# Reading an Interface: A Nanobody Against a Rotifer Ependymin-Related Protein

The target was mammalian ependymin-related protein 1 from Bdelloidea, a group of rotifers; the sequence used may be one domain of it. The binder was a nanobody, a single antibody domain that makes most of its contacts through three loops, CDR1, CDR2 and CDR3. Structures and outcomes alike were computed, not measured, so every statement about binding here is a prediction.

Residues are numbered sequentially along each chain.

Target sequence: MFIVALLCLVGIAVAQQPHPCTSPPQWEGRIFDSNEKQHDTVRGKISYDATYHRTRIIEDIEVGDDEYVFDILSLFDSGLEFVYDLKAHNCTRRPITEPWRDFGIAQNARSYGEAYIGSSSFPDAGVLITIWGGNFTIPSVNVTLSYISTWTYKGCLPVSRTVYSDTYGNDVLSIYDVTVGISDPNVFIPRRECLTAEEYAMRQALFGTPSKKN

Starting binder sequence: DVQLVESGGGLVQPGGSLRLSCAASGSTSYIRAYGWFRQAPGKAREFVVAIINDVTIKGAVSLEGRFTISRDNAKNTVYLQINSLRPEDTAVYYCASTTRRFSYNIDNPDYFDYWGQGTLVTVSS

Structure prediction before any mutation:
């Protein structure tokens, strides 16, 4: 009896529904991120690489009438992050103490179904997306954050995420111009300004043409 | 490359008030957030309050409204006003700052890149 009922449920359970997924392991794109309560707007370019646990984000931050530009290279396997301030022309190096986490839809996210951005009425007029939401709590400050995120149905490409907080303000992120893969892997090489003279000399000795060393 | 110097600590009676100051100097072209932490003898460092641009984030100890943070960007200075002081507020108070845009872990000390040496507040019992 249970074996027959189980086989029937397996036949019915053939999934036609979207499931939580992660982004492609390598992609590039542009971001627009804003928080009205914090009075900031960010435009940026991201290179994401889950194969080697690394990201590069070049961001233009507007806070009121002020503008700041940062180039942030995060190398998780090396445990180092490089923050270059393009206006001040200096680099800060800092440890990465958190583990790598793949970018994707959390396994416990609630599905809000599928929709089109744009139109489904004719070819090339829209993109099928999946809509997800959830909550997480930061106990030490007694704050619960809720979120809505959207992803392409095909390919699990990130489209948007809004994080709702009365405390922090609402953080609205849009991701555009996404391409799969890394077009130039040299984007993950630290700026010369972020290296010590010894590190730079060692890199030149390992990867450059022979130099005169006594 | 930011140096933070706290001042304004001292001995006060219960029910009194203090205003702590934290002056930032050095490479200060952009400080996204300041935070105040405190450490009582024999206890872990505790998050008190932070300000992200002009948005206040309160720790558990500051929910009663006795702690008020403010910043003066022209002076690169952040303040902590402490009212209705209690003996349990006795601690070394630390100022911290960051240029990081990431904001949801503001109570985590690792979010802050620069720290002052601390200023002692003693509330008589």
């Amino acid at each position: 009896m249970f074996i027959v009922a189980l086989l029937c449920l397996v036949g019915i359970a053939v999934a036609q529904q979207p499931h939580p997924c992660t982004s492609p392991p390598q992609w590039e794109g542009r971001i627009f991120d804003s928080n009205e309560k914090q009075h900031d707007t960010v435009r940026g370019k991201i290179s994401y690489d889950a194969t080697y646990h690394r990201t590069r984000i070049i961001e233009d931050i507007e806070v009121g009438d002020d503008e700041y530009v940062f180039d942030i290279l995060s190398l998780f396997d090396s445990g180092l992050e490089f923050v270059y301030d393009l206006k001040a022309h200096n680099c800060t190096r800092r440890p990465i103490t958190e583990p790598w986490r793949d970018f994707g839809i959390a396994q416990n996210a609630r599905s809000y179904g599928e929709a089109y951005i744009g139109s489904s009425s004719f070819p090339d007029a829209g993109v099928l997306i999946t809509i997800w939401g959830g909550n997480f709590t930061i106990p030490s400050v007694n704050v619960t954050l809720s979120y809505i995120s959207t992803w392409t149905y095909k390919g699990c490409l990130p489209v948007s995420r809004t994080v709702y907080s009365d405390t922090y303000g609402n953080d609205v992120l849009s991701i555009y111009d996404v391409t799969v893969g890394i077009s130039d892997p040299n984007v993950f090489i630290p700026r010369r300004e972020c290296l010590t003279a010894e590190e730079y000399a060692m890199r030149q000795a390992l990867f450059g043409t022979p130099s005169k060393k006594n | 490359d930011v140096q933070l110097v706290e001042s304004g600590g001292g001995l006060v009676q219960p029910g009194g008030s203090l205003r702590l100051s934290c002056a930032a100097s050095g490479s200060t072209s952009y400080i996204r957030a300041y935070g105040w932490f405190r450490q009582a003898p024999g206890k872990a460092r505790e998050f008190v309050v932070a300000i992200i641009n002009d948005v206040t984030i309160k720790g558990a100890v500051s929910l009663e409204g006795r702690f008020t943070i403010s910043r003066d960007n022209a002076k690169n200075t952040v303040y902590l006003q402490i009212n209705s002081l209690r003996p349990e507020d006795t601690a070394v108070y630390y100022c911290a700052s960051t240029t990081r845009r990431f904001s949801y872990n503001i109570d985590n000390p690792d979010y802050f890149d620069y720290w002052g040496q601390g200023t002692l507040v003693t509330v008589s019992s």

## The starting design and how it sat

The modelled site on the target was largely strands, with a few loops at its edge. It mixed three kinds of surface: acidic residues (D33, D40, E59), greasy and aromatic ones (V63, F70, L145, V163), and a loop carrying Y168.

The binder met it with all three CDRs. In CDR1, binder Y30 lay against target V63, Y68 and F70, while binder R32 paired with target D40. In CDR2, binder I52 and I57 rested on target Y168. In CDR3, binder R101 formed salt bridges with target D33 and E59, binder Y104 filled a pocket-like patch of L145, V163 and Y168, and binder D113 formed a salt bridge with target R94. Binder R100 sat close to that same R94, like charge near like charge.

This was the first working design.

## 1. D110N

The first variant carried one substitution in CDR3, D110N, which swapped an acid for its neutral amide. It ranked worse by the model, and D110 stayed.

In the working design, D110 had only slight contact with target T97. N110 did more there, packing against T97 and hydrogen bonding to it. Elsewhere, binder Y104 lost its hydrogen bond to target D171. The local gain did not translate into a better prediction; the lost negative charge, with target R94 in the neighbourhood, may be part of the reason.

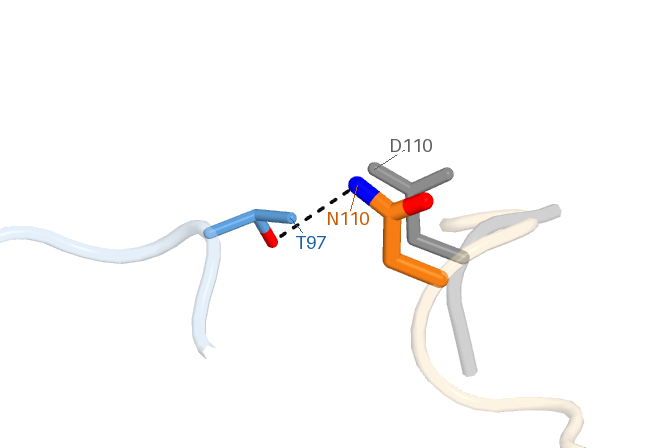
Close-up of D110N, with the old side chain in gray, the new one in orange and target residue T97 in blue. Here and below, any dashes link polar atoms that lie close in one sampled model; some don't hold up in repeat predictions, and the text doesn't count them.

## 2. I52V + D54G

This variant paired two CDR2 substitutions, I52V and D54G. It was predicted to be far less likely to bind, and neither was kept.

I52 had packed on target Y168; the smaller V52 kept only a faint contact with target Q38. D54 had hydrogen bonded to target H39, and G54, with no side chain, held nothing steadily. Binder S27, R32 and Y104 also lost hydrogen bonds, while binder F102 gained packing on Y168. Both substitutions removed side-chain bulk, a plausible reason for the drop, but the pair cannot show which mattered more.

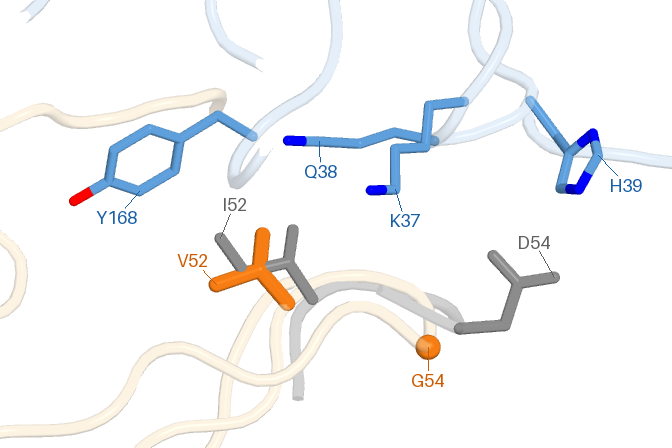
Close-up of I52V and D54G, with target residues K37, Q38, H39 and Y168.

## 3. I52S

Position 52 in CDR2 was changed again, this time alone: I52S. The variant ranked worse, and I52 remained.

The substitution exchanged packing on target Y168 for a hydrogen bond to target Q38. The modelled pose shifted as well: binder S27 and R32 lost their hydrogen bonds to target N90 and Q38, and binder Y30 left target F70. The likely lesson is that a small polar side chain did not make up for greasy contact with an aromatic ring.

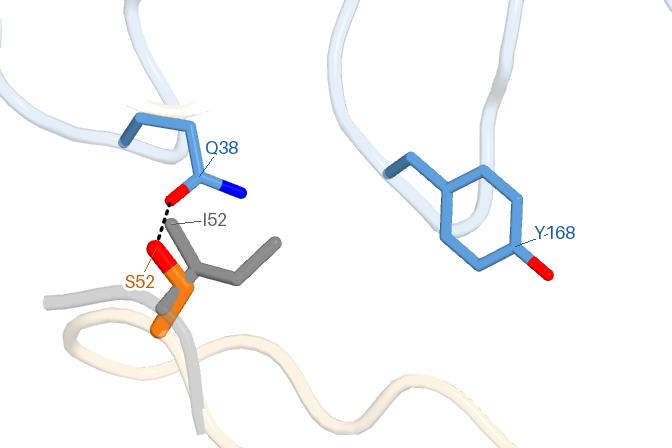
Close-up of I52S, with target residues Q38 and Y168.

## 4. R100L + R101I

Here two neighbouring CDR3 arginines became greasy residues, R100L and R101I. The result was a large predicted loss, and both arginines stayed.

R101 had bridged target D33 and E59 and packed on V42 and I61. R100 had packed on target R94 despite the matching charge. The model could not place the altered residues reliably, so their new contacts cannot be read. Removing two positive charges beside an acidic patch probably hurt, though the pair does not divide the blame.

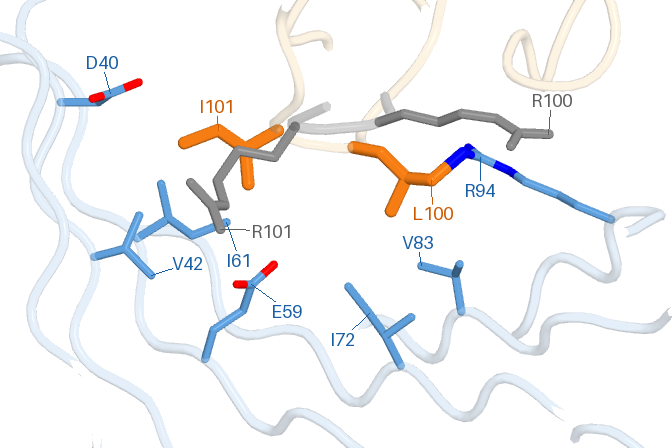
Close-up of R100L and R101I, with target residues D40, V42, E59, I61, I72, V83 and R94.

## 5. S29G + D113W

This variant joined a CDR1 substitution, S29G, to a CDR3 one, D113W. It ranked better, and both were carried forward into a new working design.

S29 had touched the target only lightly, and G29 did the same. The change at 113 was more visible: D113 gave up its salt bridge with target R94, and W113 packed on target F70, I72, V83 and R94. The pose moved too, with binder R101 gaining a backbone hydrogen bond to target E59 while binder I52 lost its packing on Y168. A large aromatic side chain suits a greasy patch, which may explain the gain, but the substitutions were not tested apart.

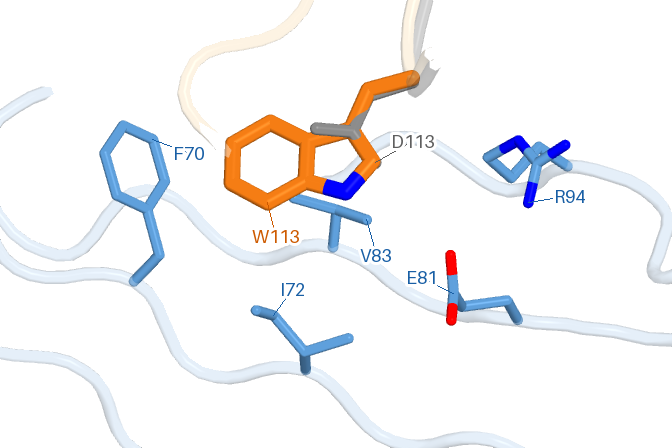
Close-up of D113W, with the old binder laid onto the new pose and target residues F70, I72, E81, V83 and R94.

## 6. R100A

In the new working design, CDR3 residue R100 was cut back to alanine, R100A. The variant was predicted less likely to bind, and R100 was retained.

R100 now formed a salt bridge with target E81, although it still sat near the like-charged R94. A100 reached nothing steadily. Binder D110 also lost its salt bridge with target R94, and binder R101 its backbone hydrogen bond to E59. The simplest inference is that the attraction to E81 was worth more than the relief of removing a charge near R94.

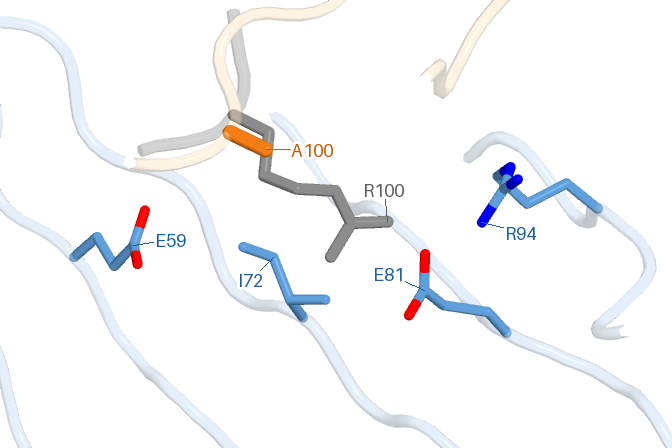
Close-up of R100A, with target residues E59, I72, E81 and R94.

## 7. S27G + Y114Q

The next variant combined S27G in CDR1 with Y114Q at the end of CDR3. It ranked about level with the working design, and neither substitution was adopted.

S27 lost its hydrogen bond to target N90, leaving G27 with light contacts. Y114 had packed on target T92, and Q114 only grazed it. Binder Y104 also stopped packing on target D171. These losses look unfavourable, yet the ranking hardly moved; the contacts do not explain why.

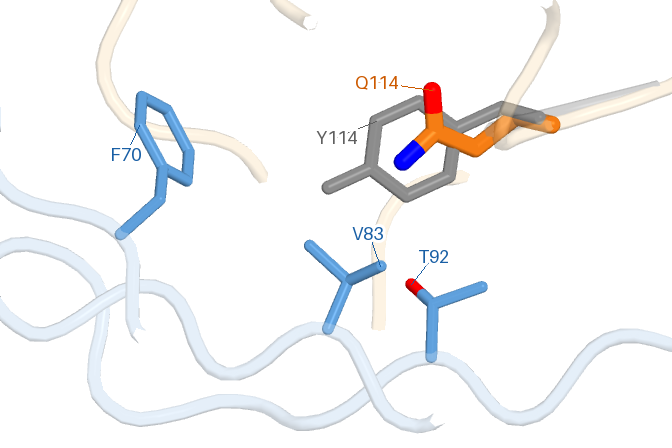
Close-up of Y114Q, with target residues F70, V83 and T92.

## 8. Y114R

Position 114 in CDR3 was then changed alone, to a long, charged side chain: Y114R. This was expected to hurt binding badly, and Y114 stayed.

R114 did hydrogen bond to target T92, replacing the tyrosine's packing. But the pose shifted, and contacts across the framework and CDR2 went with it: binder F47 left target V141, binder N53 lost its hydrogen bond to Q38, and binder V55 left K37. New salt bridges from binder R101 to target D40 and D171 did not rescue the ranking. Perhaps the added bulk and charge fitted poorly at this spot.

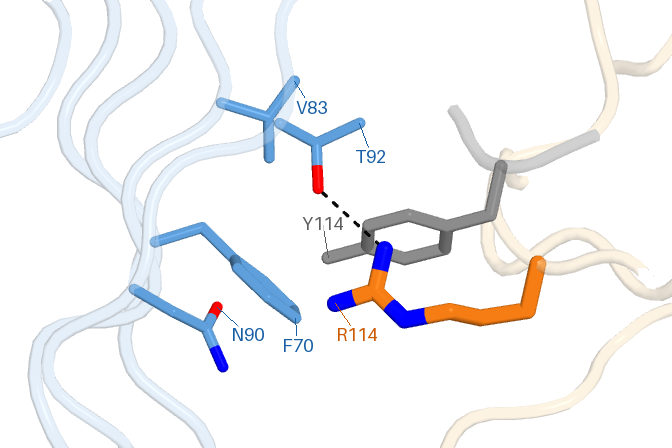
Close-up of Y114R, with target residues F70, V83, N90 and T92.

## 9. F102H + D110K

Two CDR3 substitutions came together, F102H and D110K, the second reversing a charge. The variant ranked far worse, and the working design was unchanged.

F102 had packed on target Q38 and Y168; H102 held nothing steadily. D110 had become a hub, with a salt bridge to target R94 and hydrogen bonds around T97 and E98, and K110 kept only weak contacts there. Placing a positive charge near R94 likely contributed, but the loss of F102 is tangled up with it.

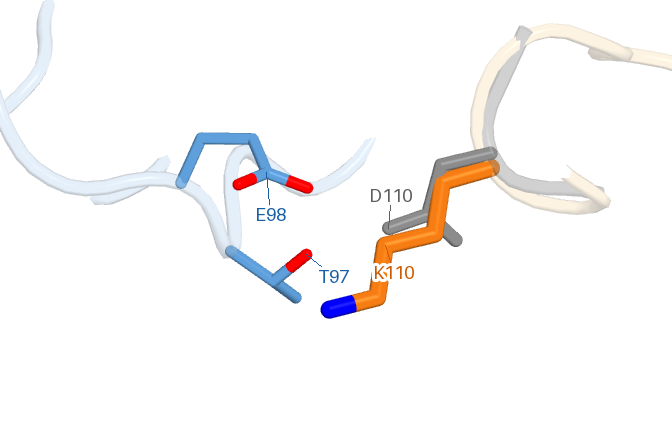
Close-up of D110K, with the old binder laid onto the new pose and target residues T97 and E98.

## 10. D54S + R100P

This variant paired D54S in CDR2 with R100P in CDR3. It brought another large predicted loss, and both original residues were kept.

Position 54 hardly touched target H39 before or after. R100, however, lost its salt bridge with target E81, since proline carries no charge. The pose shifted, and binder R101 lost its packing on target I31 and D33 along with its backbone hydrogen bond to E59. The missing charge at 100 is a reasonable suspect, not an isolated cause.

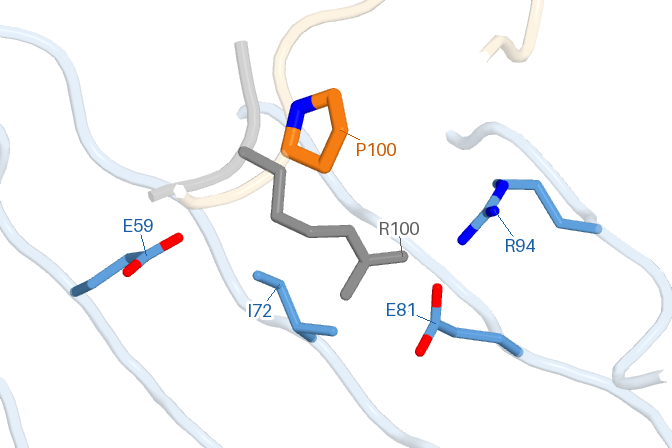
Close-up of R100P, with target residues E59, I72, E81 and R94.

## 11. Y30R + F102I

Here an aromatic residue was replaced in each of two loops: Y30R in CDR1 and F102I in CDR3. The model ranked the variant far worse, and neither was kept.

Y30 had packed on target V63 and Y68. R30 stayed against Y68 and gained a salt bridge with target D85, but left V63. I102 retained only a light contact with target Q38, losing F102's packing on Y168. As the pose shifted, binder N53 lost its hydrogen bond to Q38. A new salt bridge evidently did not offset the combined changes, perhaps because aromatic surface was lost at both positions.

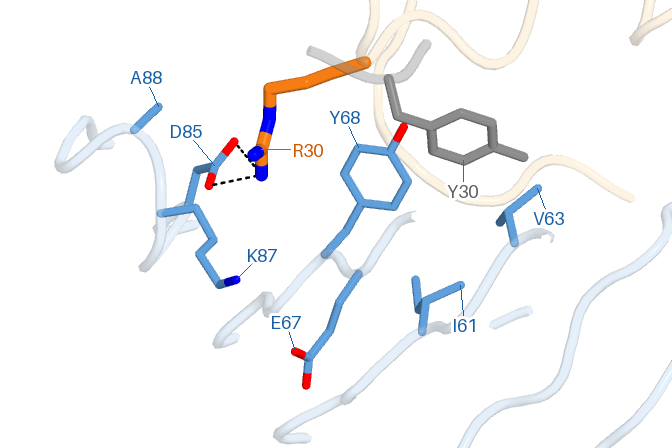
Close-up of Y30R, with target residues I61, V63, E67, Y68, D85, K87 and A88.

## 12. I57S

A single CDR2 substitution followed, I57S, trading a greasy side chain for a small polar one. It gave a predicted gain, and S57 joined G29 and W113 in the working design.

Both I57 and S57 packed on target Y168, so the direct contact did not account for the result. Around it, binder I52 and V55 now packed on Y168, and binder Y30 hydrogen bonded to target D40. There were costs: binder A60 lost a backbone hydrogen bond to S140, and F102 left Q38. A smaller residue may have given its neighbours room at the tyrosine.

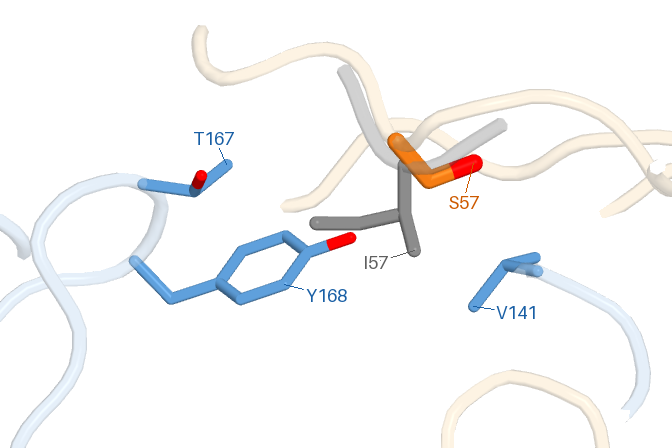
Close-up of I57S, with target residues V141, T167 and Y168.

## 13. F102V + I106T

Two CDR3 residues that rested on target Y168 were trimmed together, F102V and I106T. The variant was predicted far less likely to bind, and both were rejected.

V102 made no steady contact, and T106 only brushed Y168. The pose shifted, binder Y30 lost its hydrogen bond to target D40, and new CDR2 packing on target K37 and Q38 did not compensate. Less greasy surface against Y168 is the probable common thread, with the two contributions unseparated.

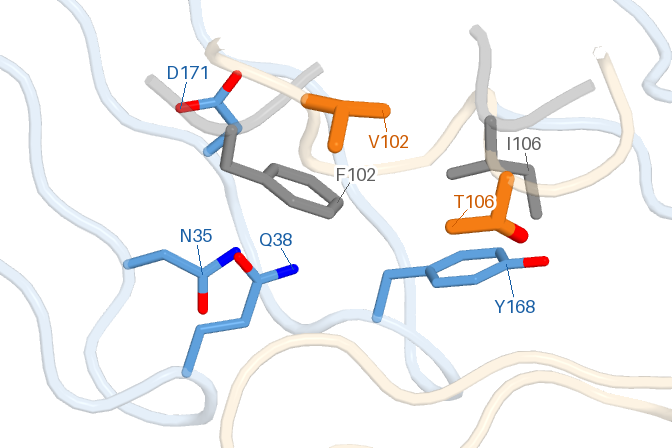
Close-up of F102V and I106T, with target residues N35, Q38, Y168 and D171.

## 14. D107L

In CDR3, the acidic D107 was replaced by a greasy leucine, D107L. Alone, this substitution was expected to hurt severely, so D107 stayed.

D107 had packed on target I138 and S140 and hydrogen bonded to S140. L107 packed on I138 and V141 but could not form that hydrogen bond. Binder Y30 also lost its contacts with target D40, I61 and V63, while binder R101 gained a salt bridge with E59. Losing a polar partner for S140 probably mattered more than the added greasy contact.

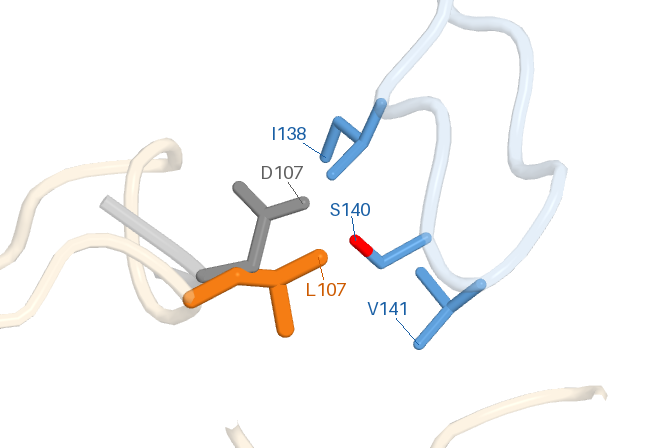
Close-up of D107L, with target residues I138, S140 and V141.

## 15. G59D + W113D

The last variant put an acid at two positions: G59D in CDR2 and W113D in CDR3, the latter restoring the starting residue. It ranked worse, and the working design stood.

D59, like G59, made only light contact near target V141. D113 regained the salt bridge with target R94 but gave up W113's packing on F70, I72 and V83. Binder K58 also left V141, and binder Y30 lost its hydrogen bond to D40. The result fits the idea that the greasy patch favoured tryptophan, though G59D may have played a part.

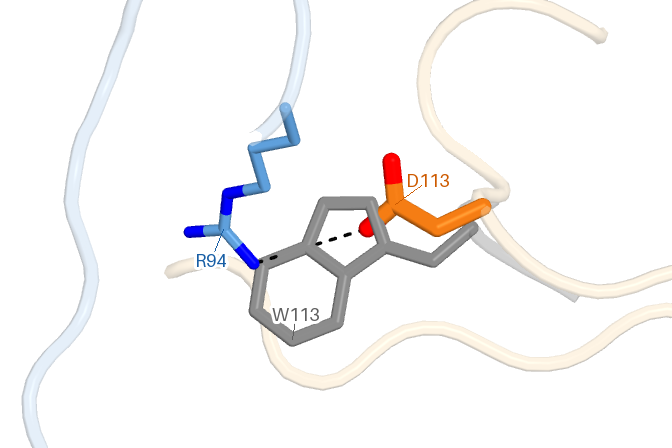
Close-up of W113D, with the old binder laid onto the new pose and target residue R94.

## The final design

The best design carried S29G, D113W and I57S, and the model ranked it far better than the start, with a confidently predicted interface.

Final binder sequence: DVQLVESGGGLVQPGGSLRLSCAASGSTGYIRAYGWFRQAPGKAREFVVAIINDVTSKGAVSLEGRFTISRDNAKNTVYLQINSLRPEDTAVYYCASTTRRFSYNIDNPDYFWYWGQGTLVTVSS

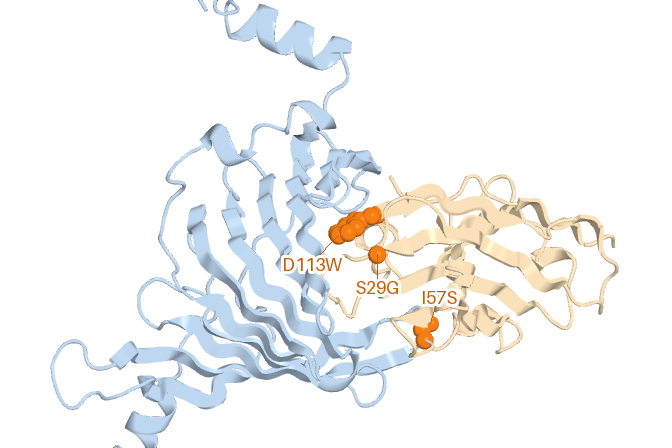
The whole final complex, with the target in pale blue, the binder in pale orange and the side chains that differ from the start shown as orange spheres.

## What this target wants from a binder

The predictions favor a binder that matches charge to charge and greasy surface to greasy surface across the site. In CDR3, they favor arginine at 100, facing target E81: every replacement ranked lower, including alanine on its own. Arginine at 101, facing target D33 and E59, also looks important, though it was changed only alongside R100. Acids suit 110, near target R94 and T97, and 107, beside target S140; a neutral amide at 110 and leucine at 107 each ranked lower alone.

Target Y168 calls for greasy neighbours. Isoleucine at 52 was preferred to serine, and phenylalanine at 102 appears valuable, although it was always replaced in company. Yet serine at 57 ranked better than isoleucine, so more grease is not better everywhere. Tryptophan at 113 appears to suit target F70, I72 and V83, with the caution that it was never tested alone. Tyrosine at 30 seems to fit target V63 and Y68, again judged only from a paired change.

The things to avoid, by these predictions, are stripping the arginines, placing a positive charge at 114 and probably at 110, and shrinking the side chains that meet Y168 without checking each position. A new hydrogen bond or salt bridge is not enough by itself: several variants gained one and still ranked lower.